# Antibody Fv variants against a bacterial 6-carboxy-5,6,7,8-tetrahydropterin synthase

The target is bacterial 6-carboxy-5,6,7,8-tetrahydropterin synthase, an enzyme of queuosine biosynthesis. The site consists mainly of helices and loops, with aromatic and aliphatic side chains lying among charged ones.

Target sequence: MYYVKKRLEISASHQLHLSYESKCENLHGHNWIITVYCRAKDLNRDGMVIDFSVIKNVIKEKFDHKNLNDILPFNPTAENMARWICEQIPRCYKVEVQESENNTACYEED

Starting Fv sequence: VH: QVQLVQSGAEVKKPGASVKVSCKAFGYTSIDLYMHWVRQAPGQGLEWVGWINVLKGRTNYAQKFQGRVTMTRDTSISTAYMELSRLRSDDTAVYYCARVIIGEGNTIIWGQGTMVTVSS VL: DIQMTQSPSSVSASVGDRVTIACRASESIGTVLNWYQQRPGKAPQLLIYPASKLQSGVPSRFSGSGSGTDFTLTINSLQPEDFATYYCQQANIDSWTFGGGTKLEIK

A model of the two together, with the target as the first chain:
């Protein structure tokens, strides 16, 4: 089994809608750190699990410099972002989304 | 502009299967889930499930578990919904639908496919 | 699964009236609630996505509000083309759920 990971930083804003009052209910921006983990049993014709530019393009085109509430069809929590990103990238099995130095969410298939 | 075009109307007998196709044109920044929704005559909208058209992962409404199979062919940008062991209450218009993301989010719908199940 | 309760099931109203349609979720769904208009024999048409954001080309007499579990669609000064069936819809990452619909009929 071959494994690769790619770490990216994006700038995006979000507003959360919670069952209780919170400062997160105001629109605010973060620098998000997204780490994408892909795997394959067999490499492609070019000897890769996946071209790292595919990962970069999916994440940068959709999220960088965006309001996540305008993009995502659900509450843009770090957990929902991690799962949605994993579903968008070929051969991806795990995504970590760090919204601050101390707060990281992870989604893993299997 | 993104457009979803579905296969034509079908008439089936009880116990048969039907396979409806949904071809997508003009892709830009879109969500990879293709949703299927049906509407029986005079009734409300009923979600059937989704398929991730990239990975082939599916999620079906409990009512359709064991009778619905969703597939896709990425080479022709087409998703399929197959419903087996048809009964008369499966008579409905079947729609595909998809979220368009990144250009002022919207949801686009196919034109619908009428499936009639009659003896 | 999230249940969507839509009320009333039907409304009789006259041109120029103001109509309010309610939609209640069985649990909090944030603001990701959509509204559709459907005319007989036609596919549903998206009016609002999410909660209060009008889709392009939708007249300003339509408005949506709410968050959490309680949402409303309001139509100010009804026009003849507004007599149709209206559906609410929650859309989360796992599934979609539709309300039962509200048929708006001419009085």
């Amino acid at each position: 089994m071959y494994y690769v990971k790619k770490r990216l930083e994006i700038s995006a804003s979000h507003q959360l809608h919670l069952s209780y009052e919170s400062k997160c209910e105001n629109l605010h921006g973060h620098n998000w750190i997204i780490t994408v983990y892909c795997r394959a049993k067999d490499l492609n014709r070019d000897g890769m699990v996946i071209d790292f530019s595919v990962i970069k393009n999916v994440i940068k085109e959709k999220f960088d410099h965006k309001n996540l509430n305008d993009i995502l069809p659900f509450n843009p929590t770090a957990e929902n972002m991690a799962r949605w990103i994993c579903e968008q990238i070929p051969r991806c099995y795990k995504v970590e989304v760090q919204e601050s130095e101390n707060n990281t969410a992870c989604y893993e298939e299997d | 502009q993104v457009q979803l075009v579905q296969s034509g109307a079908e008439v089936k007998k009880p116990g048969a299967s039907v396979k409806v196709s949904c071809k997508a044109f003009g892709y830009t920044s879109i969500d990879l889930y293709m949703h299927w929704v049906r509407q029986a005559p005079g009734q409300g909208l009923e979600w059937v499930g989704w398929i991730n058209v990239l990975k082939g992962r599916t999620n079906y409404a409990q009512k359709f578990q064991g009778r619905v199979t969703m597939t896709r062919d990425t080479s022709i940008s087409t998703a399929y919904m197959e419903l087996s062991r048809l009964r008369s209450d499966d008579t409905a218009v079947y729609y595909c639908a998809r979220v368009i993301i990144g250009e002022g989010n919207t949801i686009i719908w196919g034109q619908g496919t009428m499936v009639t199940v009659s003896s | 699964d999230i249940q969507m309760t839509q009320s009333p099931s039907s409304v009789s109203a006259s041109v120029g009236d103001r109509v309010t349609i309610a939609c209640r979720a069985s649990e909090s769904i944030g603001t990701v609630l959509n509204w559709y208009q459907q005319r007989p024999g036609k596919a549903p048409q998206l009016l609002i996505y999410p909660a209060s954001k009008l889709q392009s080309g939708v007249p300003s007499r339509f408005s949506g509000s709410g968050s959490g579990t309680d949402f409303t669609l309001t139509i100010n000064s009804l026009q003849p083309e507004d007599f149709a069936t209206y559906y609410c819809q929650q859309a989360n990452i796992d599934s979609w759920t539709f309300g039962g619909g509200t048929k708006l009929e001419i009085k």

All contacts and effects described here derive from computed structures evaluated at the interface, not from measurement. Numbering is sequential along each chain. Each mutant is compared with the parent sequence, meaning the best design up to that point, and its replacements are carried forward only where stated.

## Heavy-chain I101Y / light-chain I93N

This mutant ranks worse than the parent sequence. Heavy-chain Ile101 lies against target Ile71, Pro73 and Trp84, and light-chain Ile93 against target Phe74, Arg83 and Trp84. More polar side chains may suit this largely hydrophobic surface poorly, but the mutant cannot be placed reliably.

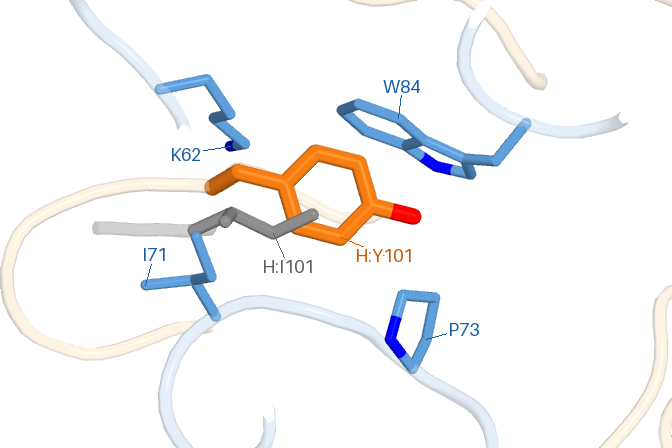
Heavy-chain I101Y, with the old side chain in gray, the new in orange, and target Lys62, Ile71, Pro73 and Trp84 in blue. Only one of the repeated predictions is pictured each time, with dashes for its possible hydrogen bonds; a bond that most other predictions lack is treated as absent in the text.

## Heavy-chain I30W / light-chain I93Y

These aromatic replacements are predicted to be strongly deleterious. Heavy-chain Ile30 only grazes target Lys62 and Gln88, whereas light-chain Ile93 already sits against target Phe74 and Trp84. Crowding is plausible, although no dependable binding geometry emerges to show it.

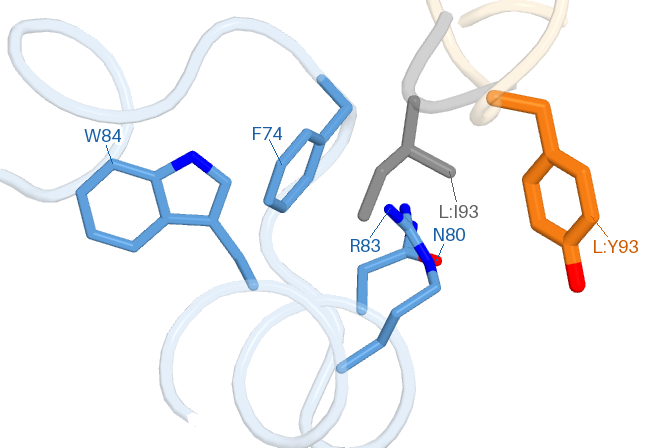
Light-chain I93Y with target Phe74, Asn80, Arg83 and Trp84.

## Heavy-chain K55S/I101L

The calculation strongly disfavors this pair. Heavy-chain Lys55, in CDR-H2, hydrogen-bonds to the backbone of target Cys86 and Cys92 and forms a salt bridge with target Glu109. Serine lacks that reach and charge, while leucine reshapes the side chain facing target Trp84. The mutant's orientation is uncertain, and either replacement could be responsible.

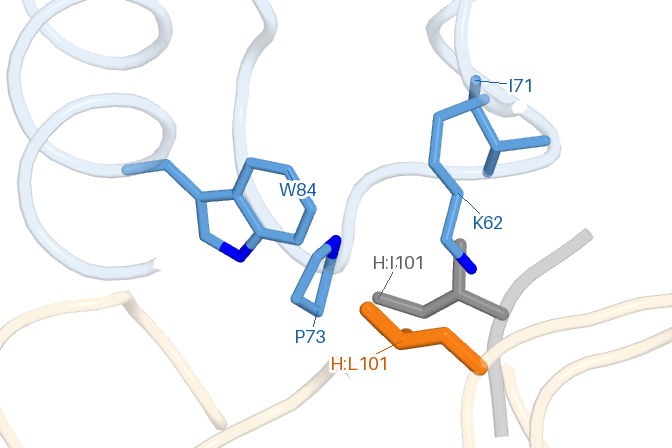
Heavy-chain I101L with target Lys62, Ile71, Pro73 and Trp84.

## Heavy-chain D31T/Y33E

This CDR-H1 mutant is predicted to be neutral. Heavy-chain Thr31 loses the aspartate's hydrogen bond to target Trp84 and only brushes target Gln88. Heavy-chain Glu33 trades the tyrosine's hydrogen bond and packing with target Glu87 for a close approach of like charges. The contacts do not explain why this is tolerated.

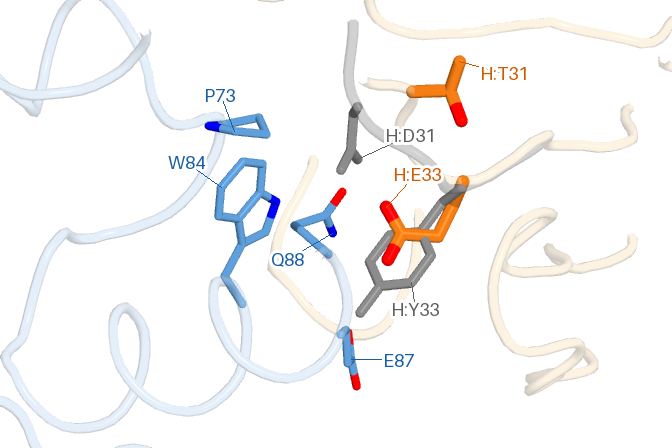
Heavy-chain D31T/Y33E with target Pro73, Trp84, Glu87 and Gln88.

## Heavy-chain D31S/K55G

The mutant underperforms markedly in silico and has no well-defined placement. Glycine removes the side chain linking heavy-chain position 55 to the target's backbone and Glu109. Since the preceding mutant tolerates losing heavy-chain Asp31, the missing lysine is the likelier cause.

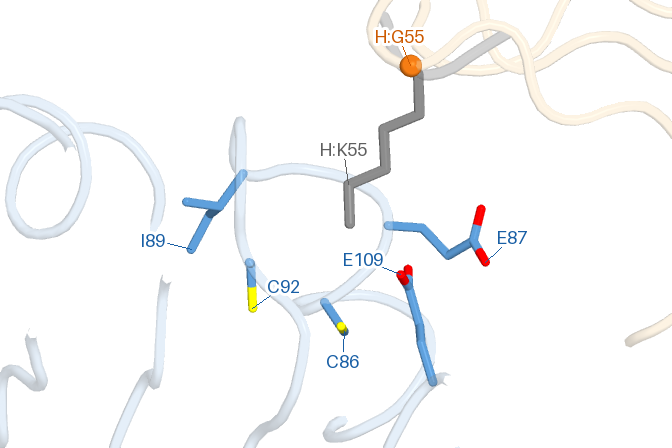
Heavy-chain K55G, laid onto the earlier design's pose, with target Cys86, Glu87, Cys92 and Glu109.

## Heavy-chain D31I/N105I

The double isoleucine mutant ranks level with the parent sequence. Heavy-chain Ile31 loses the bond to target Trp84 and finds no steady partner. In CDR-H3, Ile105 exchanges hydrogen bonds to the backbone of target Asp70 and Ile71 for packing along target Asp70 through Pro73. A loss and a gain may cancel.

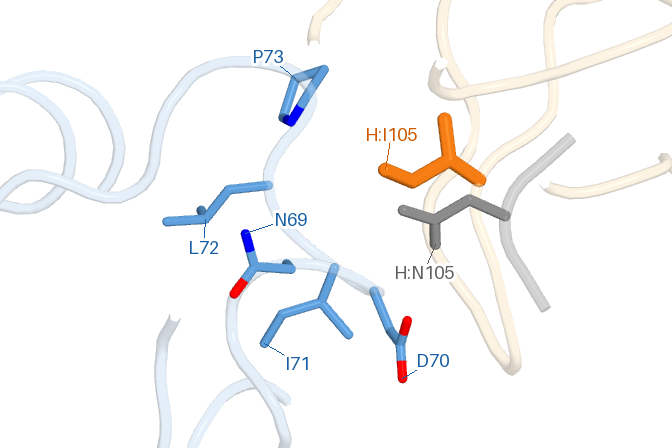
Heavy-chain N105I with target Asn69 through Pro73.

## Heavy-chain K55M / light-chain T31N

This combination is far inferior by the score, and its complex cannot be modelled with confidence. Methionine approximates the length of heavy-chain Lys55 without its ammonium group, suggesting that charge and hydrogen bonding matter there. Replacing light-chain Thr31, which rests on target His17, may also contribute.

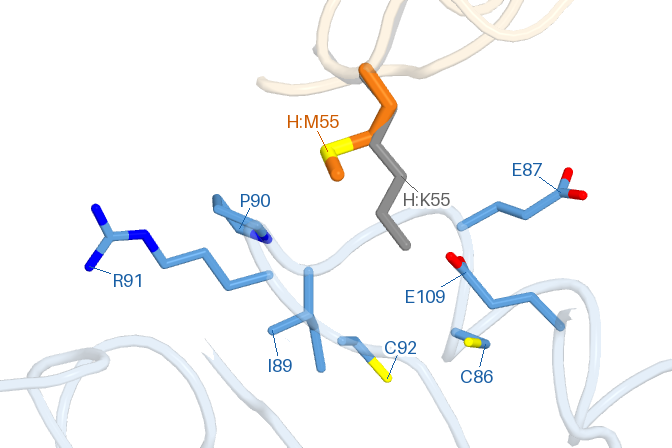
Heavy-chain K55M with target Cys86, Glu87, Cys92 and Glu109.

## Heavy-chain Y33H/N52Y

The pair ranks far worse. In the parent sequence, heavy-chain Tyr33 and Asn52 both hydrogen-bond to target Glu87, with the asparagine engaging both backbone and side chain. A bulky tyrosine probably cannot reproduce that arrangement, though the mutant yields no trustworthy structure and the histidine's share is unknown.

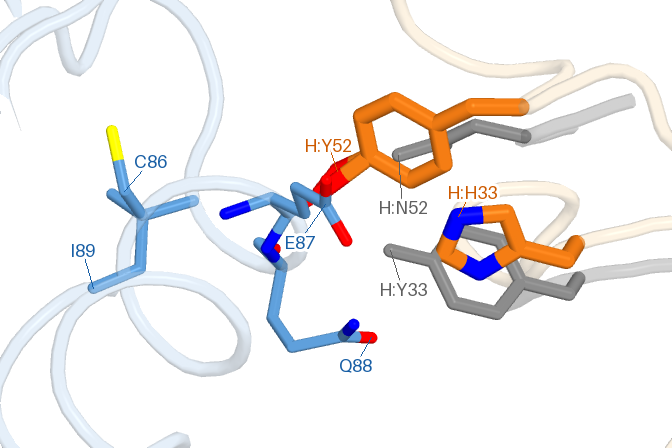
Heavy-chain Y33H/N52Y with target Cys86 through Ile89.

## Heavy-chain L32K / light-chain I93L

These replacements are predicted to be strongly beneficial, and both enter the parent sequence. Heavy-chain Lys32 keeps the packing against target Gln88 and adds a hydrogen bond to it from its own backbone. Light-chain Leu93 retains target Phe74, Arg83 and Trp84 and also reaches Asn80, perhaps because its branching fits better. Neither replacement can be credited alone.

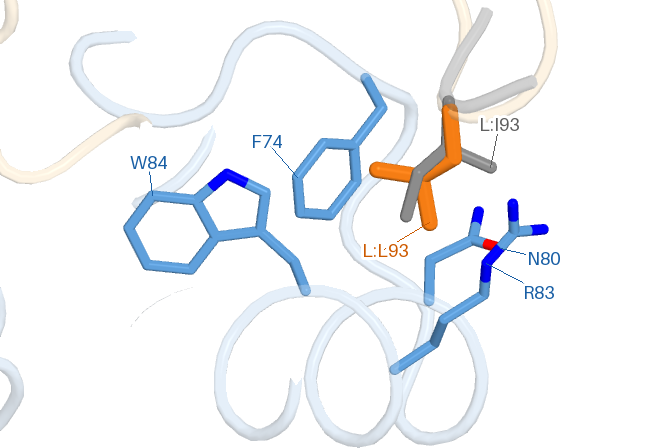
Light-chain I93L with target Phe74, Asn80, Arg83 and Trp84.

## Light-chain S28N/A91I

This mutant outperforms the parent sequence in silico and succeeds it. Two small side chains with marginal contacts give way to larger ones: light-chain Asn28 hydrogen-bonds to the backbone of target Leu18, and light-chain Ile91 meets target Pro73. The added reach plausibly helps. Elsewhere, heavy-chain Ile30 gains contact with target Val58, while light-chain Tyr49 leaves target Pro73.

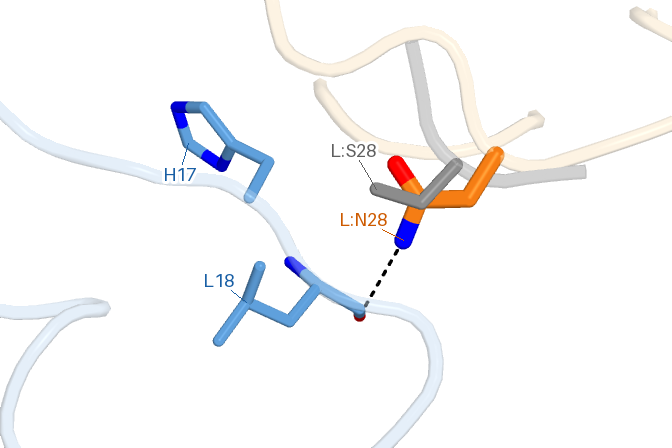
Light-chain S28N with target His17 and Leu18.

## Heavy-chain V53T / light-chain P50A

The calculation neither favors nor disfavors this mutant. Before and after, heavy-chain position 53 has no persistent contact and light-chain position 50 only skims target Asn69, consistent with peripheral roles. Heavy-chain Asn105 shifts its hydrogen bonding from the backbone of target Asp70 and Ile71 to that of Leu72.

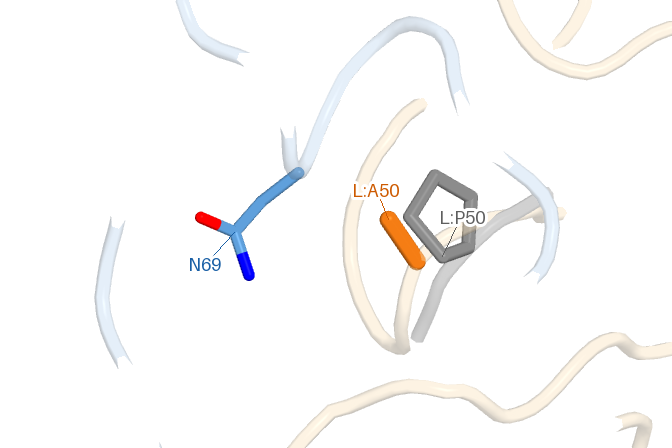
Light-chain P50A with target Asn69.

## Heavy-chain L54T / light-chain D94Y

Together these are predicted to be strongly deleterious. Heavy-chain Leu54 covers target Gln88, Ile89 and Pro90, whereas the shorter threonine scarcely reaches Pro90. Light-chain Tyr94 lies against target Arg83 but cannot form the aspartate's salt bridge. Lost hydrophobic contact, lost charge pairing or both could account for the drop.

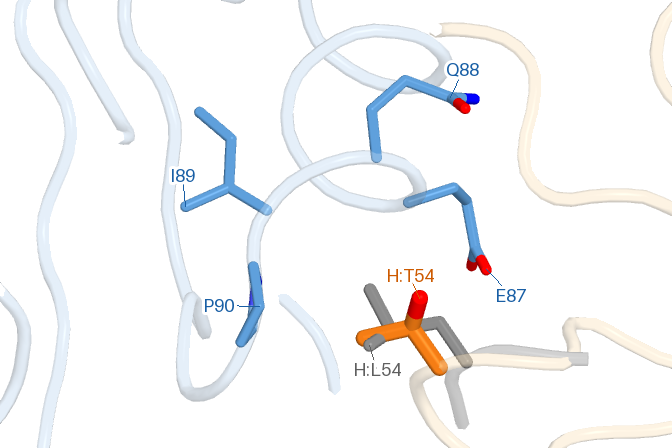
Heavy-chain L54T with target Glu87 through Pro90.

## Heavy-chain N105L

This single replacement is superior by the score and is carried forward. Leucine gives up hydrogen bonds to the backbone of target Asp70 and Ile71 and settles against target Ile71, Leu72 and Pro73, a nonpolar stretch that appears to suit it. The light chain also gains contacts: its Val32 with target Asn75, its Pro50 with target Asp70, and a hydrogen bond from its Tyr49 to the backbone of target Leu72.

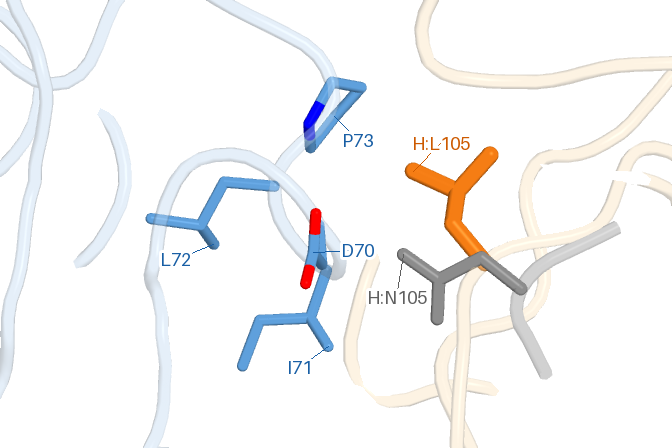
Heavy-chain N105L with target Asp70 through Pro73.

## Heavy-chain K32P

Proline here ranks worse. It touches target Glu87 and Gln88, but the backbone hydrogen bond to Gln88 disappears. Heavy-chain Ile30 also loses target Trp84, and heavy-chain Leu54 loses target Ile89 and Pro90. Proline lacks an amide hydrogen and constrains the backbone, which may explain both the local and the wider losses.

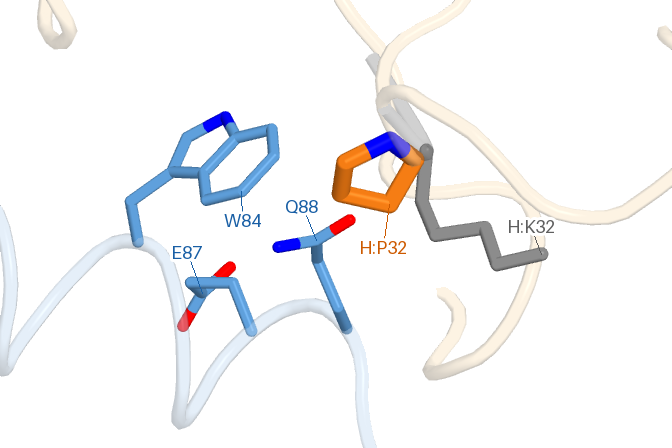
Heavy-chain K32P with target Trp84, Glu87 and Gln88.

## Heavy-chain N52R / light-chain I91L

The mutant is disfavored by the calculation. Heavy-chain Arg52 forms salt bridges with target Glu87 and Glu109, but the asparagine's hydrogen bonds are lost and heavy-chain Lys55 no longer rests on target Glu87. Light-chain Leu91 still meets target Pro73. Hydrogen-bond geometry may matter more here than added positive charge.

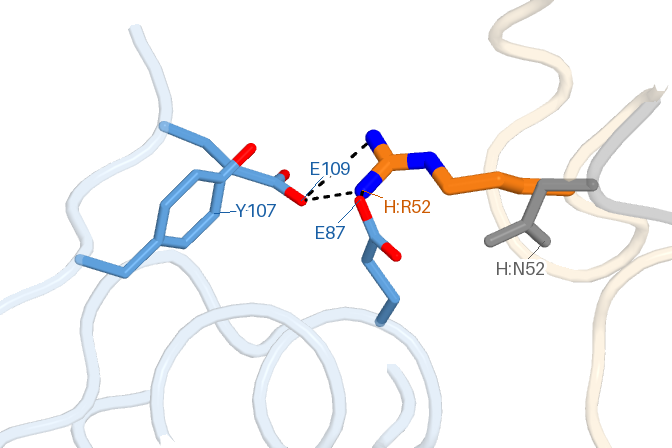
Heavy-chain N52R with target Glu87, Tyr107 and Glu109.

## Heavy-chain K32P / light-chain P50A

This pair underperforms severely in silico. Heavy-chain Pro32 again lacks the bond to target Gln88, with the same losses at heavy-chain Ile30 and Leu54. Light-chain Ala50 also forfeits the proline's contact with target Asp70. That contact is absent from the earlier parent sequence that tolerates P50A, which may explain its apparent cost here.

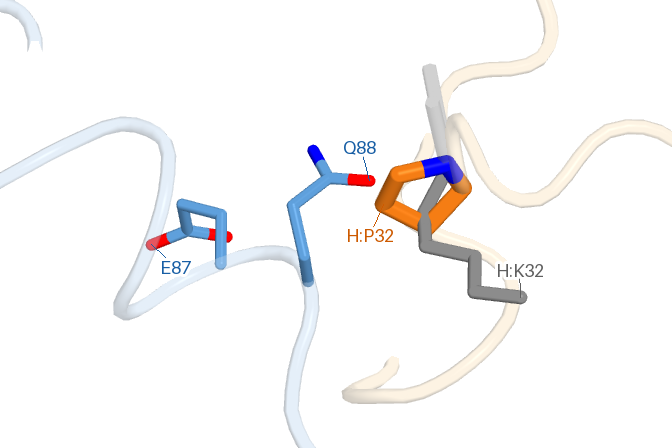
Heavy-chain K32P with target Glu87 and Gln88.

## Heavy-chain K32Q / light-chain T31N

These replacements are predicted to be neutral. Heavy-chain Gln32 preserves the backbone hydrogen bond and packing with target Gln88, suggesting that lysine's charge is dispensable at this position. Light-chain Asn31 makes fuller contact with target His17, while heavy-chain Arg57 exchanges a salt bridge with target Glu109 for a hydrogen bond to target Tyr107.

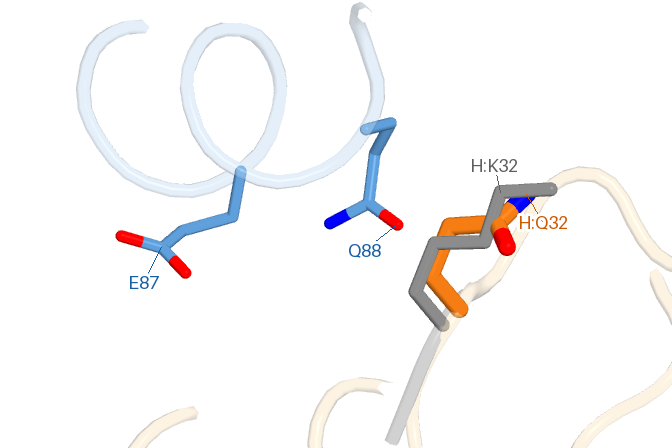
Heavy-chain K32Q with target Glu87 and Gln88.

## Heavy-chain L32K/N105L with light-chain S28N/A91I/I93L

The best design overall carries these five replacements. It ranks far better than the starting Fv, and its interface is predicted with confidence.

Final Fv sequence: VH: QVQLVQSGAEVKKPGASVKVSCKAFGYTSIDKYMHWVRQAPGQGLEWVGWINVLKGRTNYAQKFQGRVTMTRDTSISTAYMELSRLRSDDTAVYYCARVIIGEGLTIIWGQGTMVTVSS VL: DIQMTQSPSSVSASVGDRVTIACRASENIGTVLNWYQQRPGKAPQLLIYPASKLQSGVPSRFSGSGSGTDFTLTINSLQPEDFATYYCQQINLDSWTFGGGTKLEIK

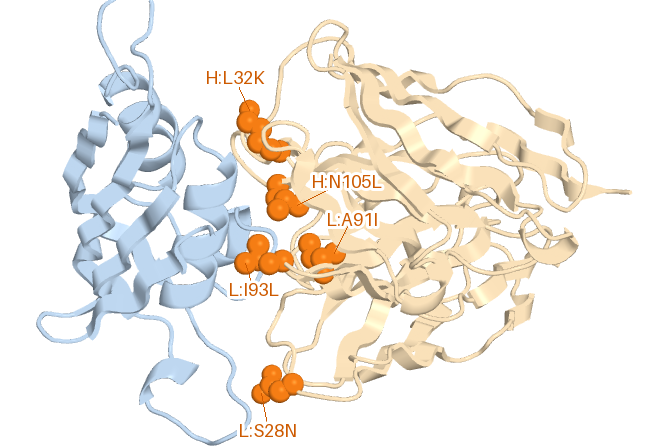
The whole final complex, with the target in pale blue, the binder in pale orange and side chains that differ from the start as orange spheres.

## What the predictions favor

Over target Ile71 through Phe74 and Trp84, the predictions favor aliphatic side chains: heavy-chain Val99, Ile101 and Leu105, and light-chain Val32, Ile91 and Leu93. Among these, only Leu105 has its benefit isolated. Heavy-chain Leu54 similarly covers target Ile89 and Pro90.

Around target Glu87 and Glu109, they favor a compact hydrogen-bonding Asn52 and the long, cationic Lys55 on the heavy chain, accompanied by its Arg57. Heavy-chain position 32 does best with a backbone hydrogen bond to target Gln88, which lysine and glutamine both allow. Light-chain Asp94 supplies a countercharge to target Arg83, and light-chain Asn28 a polar partner for the backbone of target Leu18.

Heavy-chain positions 31 and 53 appear tolerant of the replacements tried. The predictions argue against proline at heavy-chain position 32. On the evidence of paired replacements, they also disfavor an uncharged residue at heavy-chain 55, bulk at heavy-chain 52, a short polar residue at heavy-chain 54, asparagine or tyrosine at light-chain 93, and loss of the acid at light-chain 94.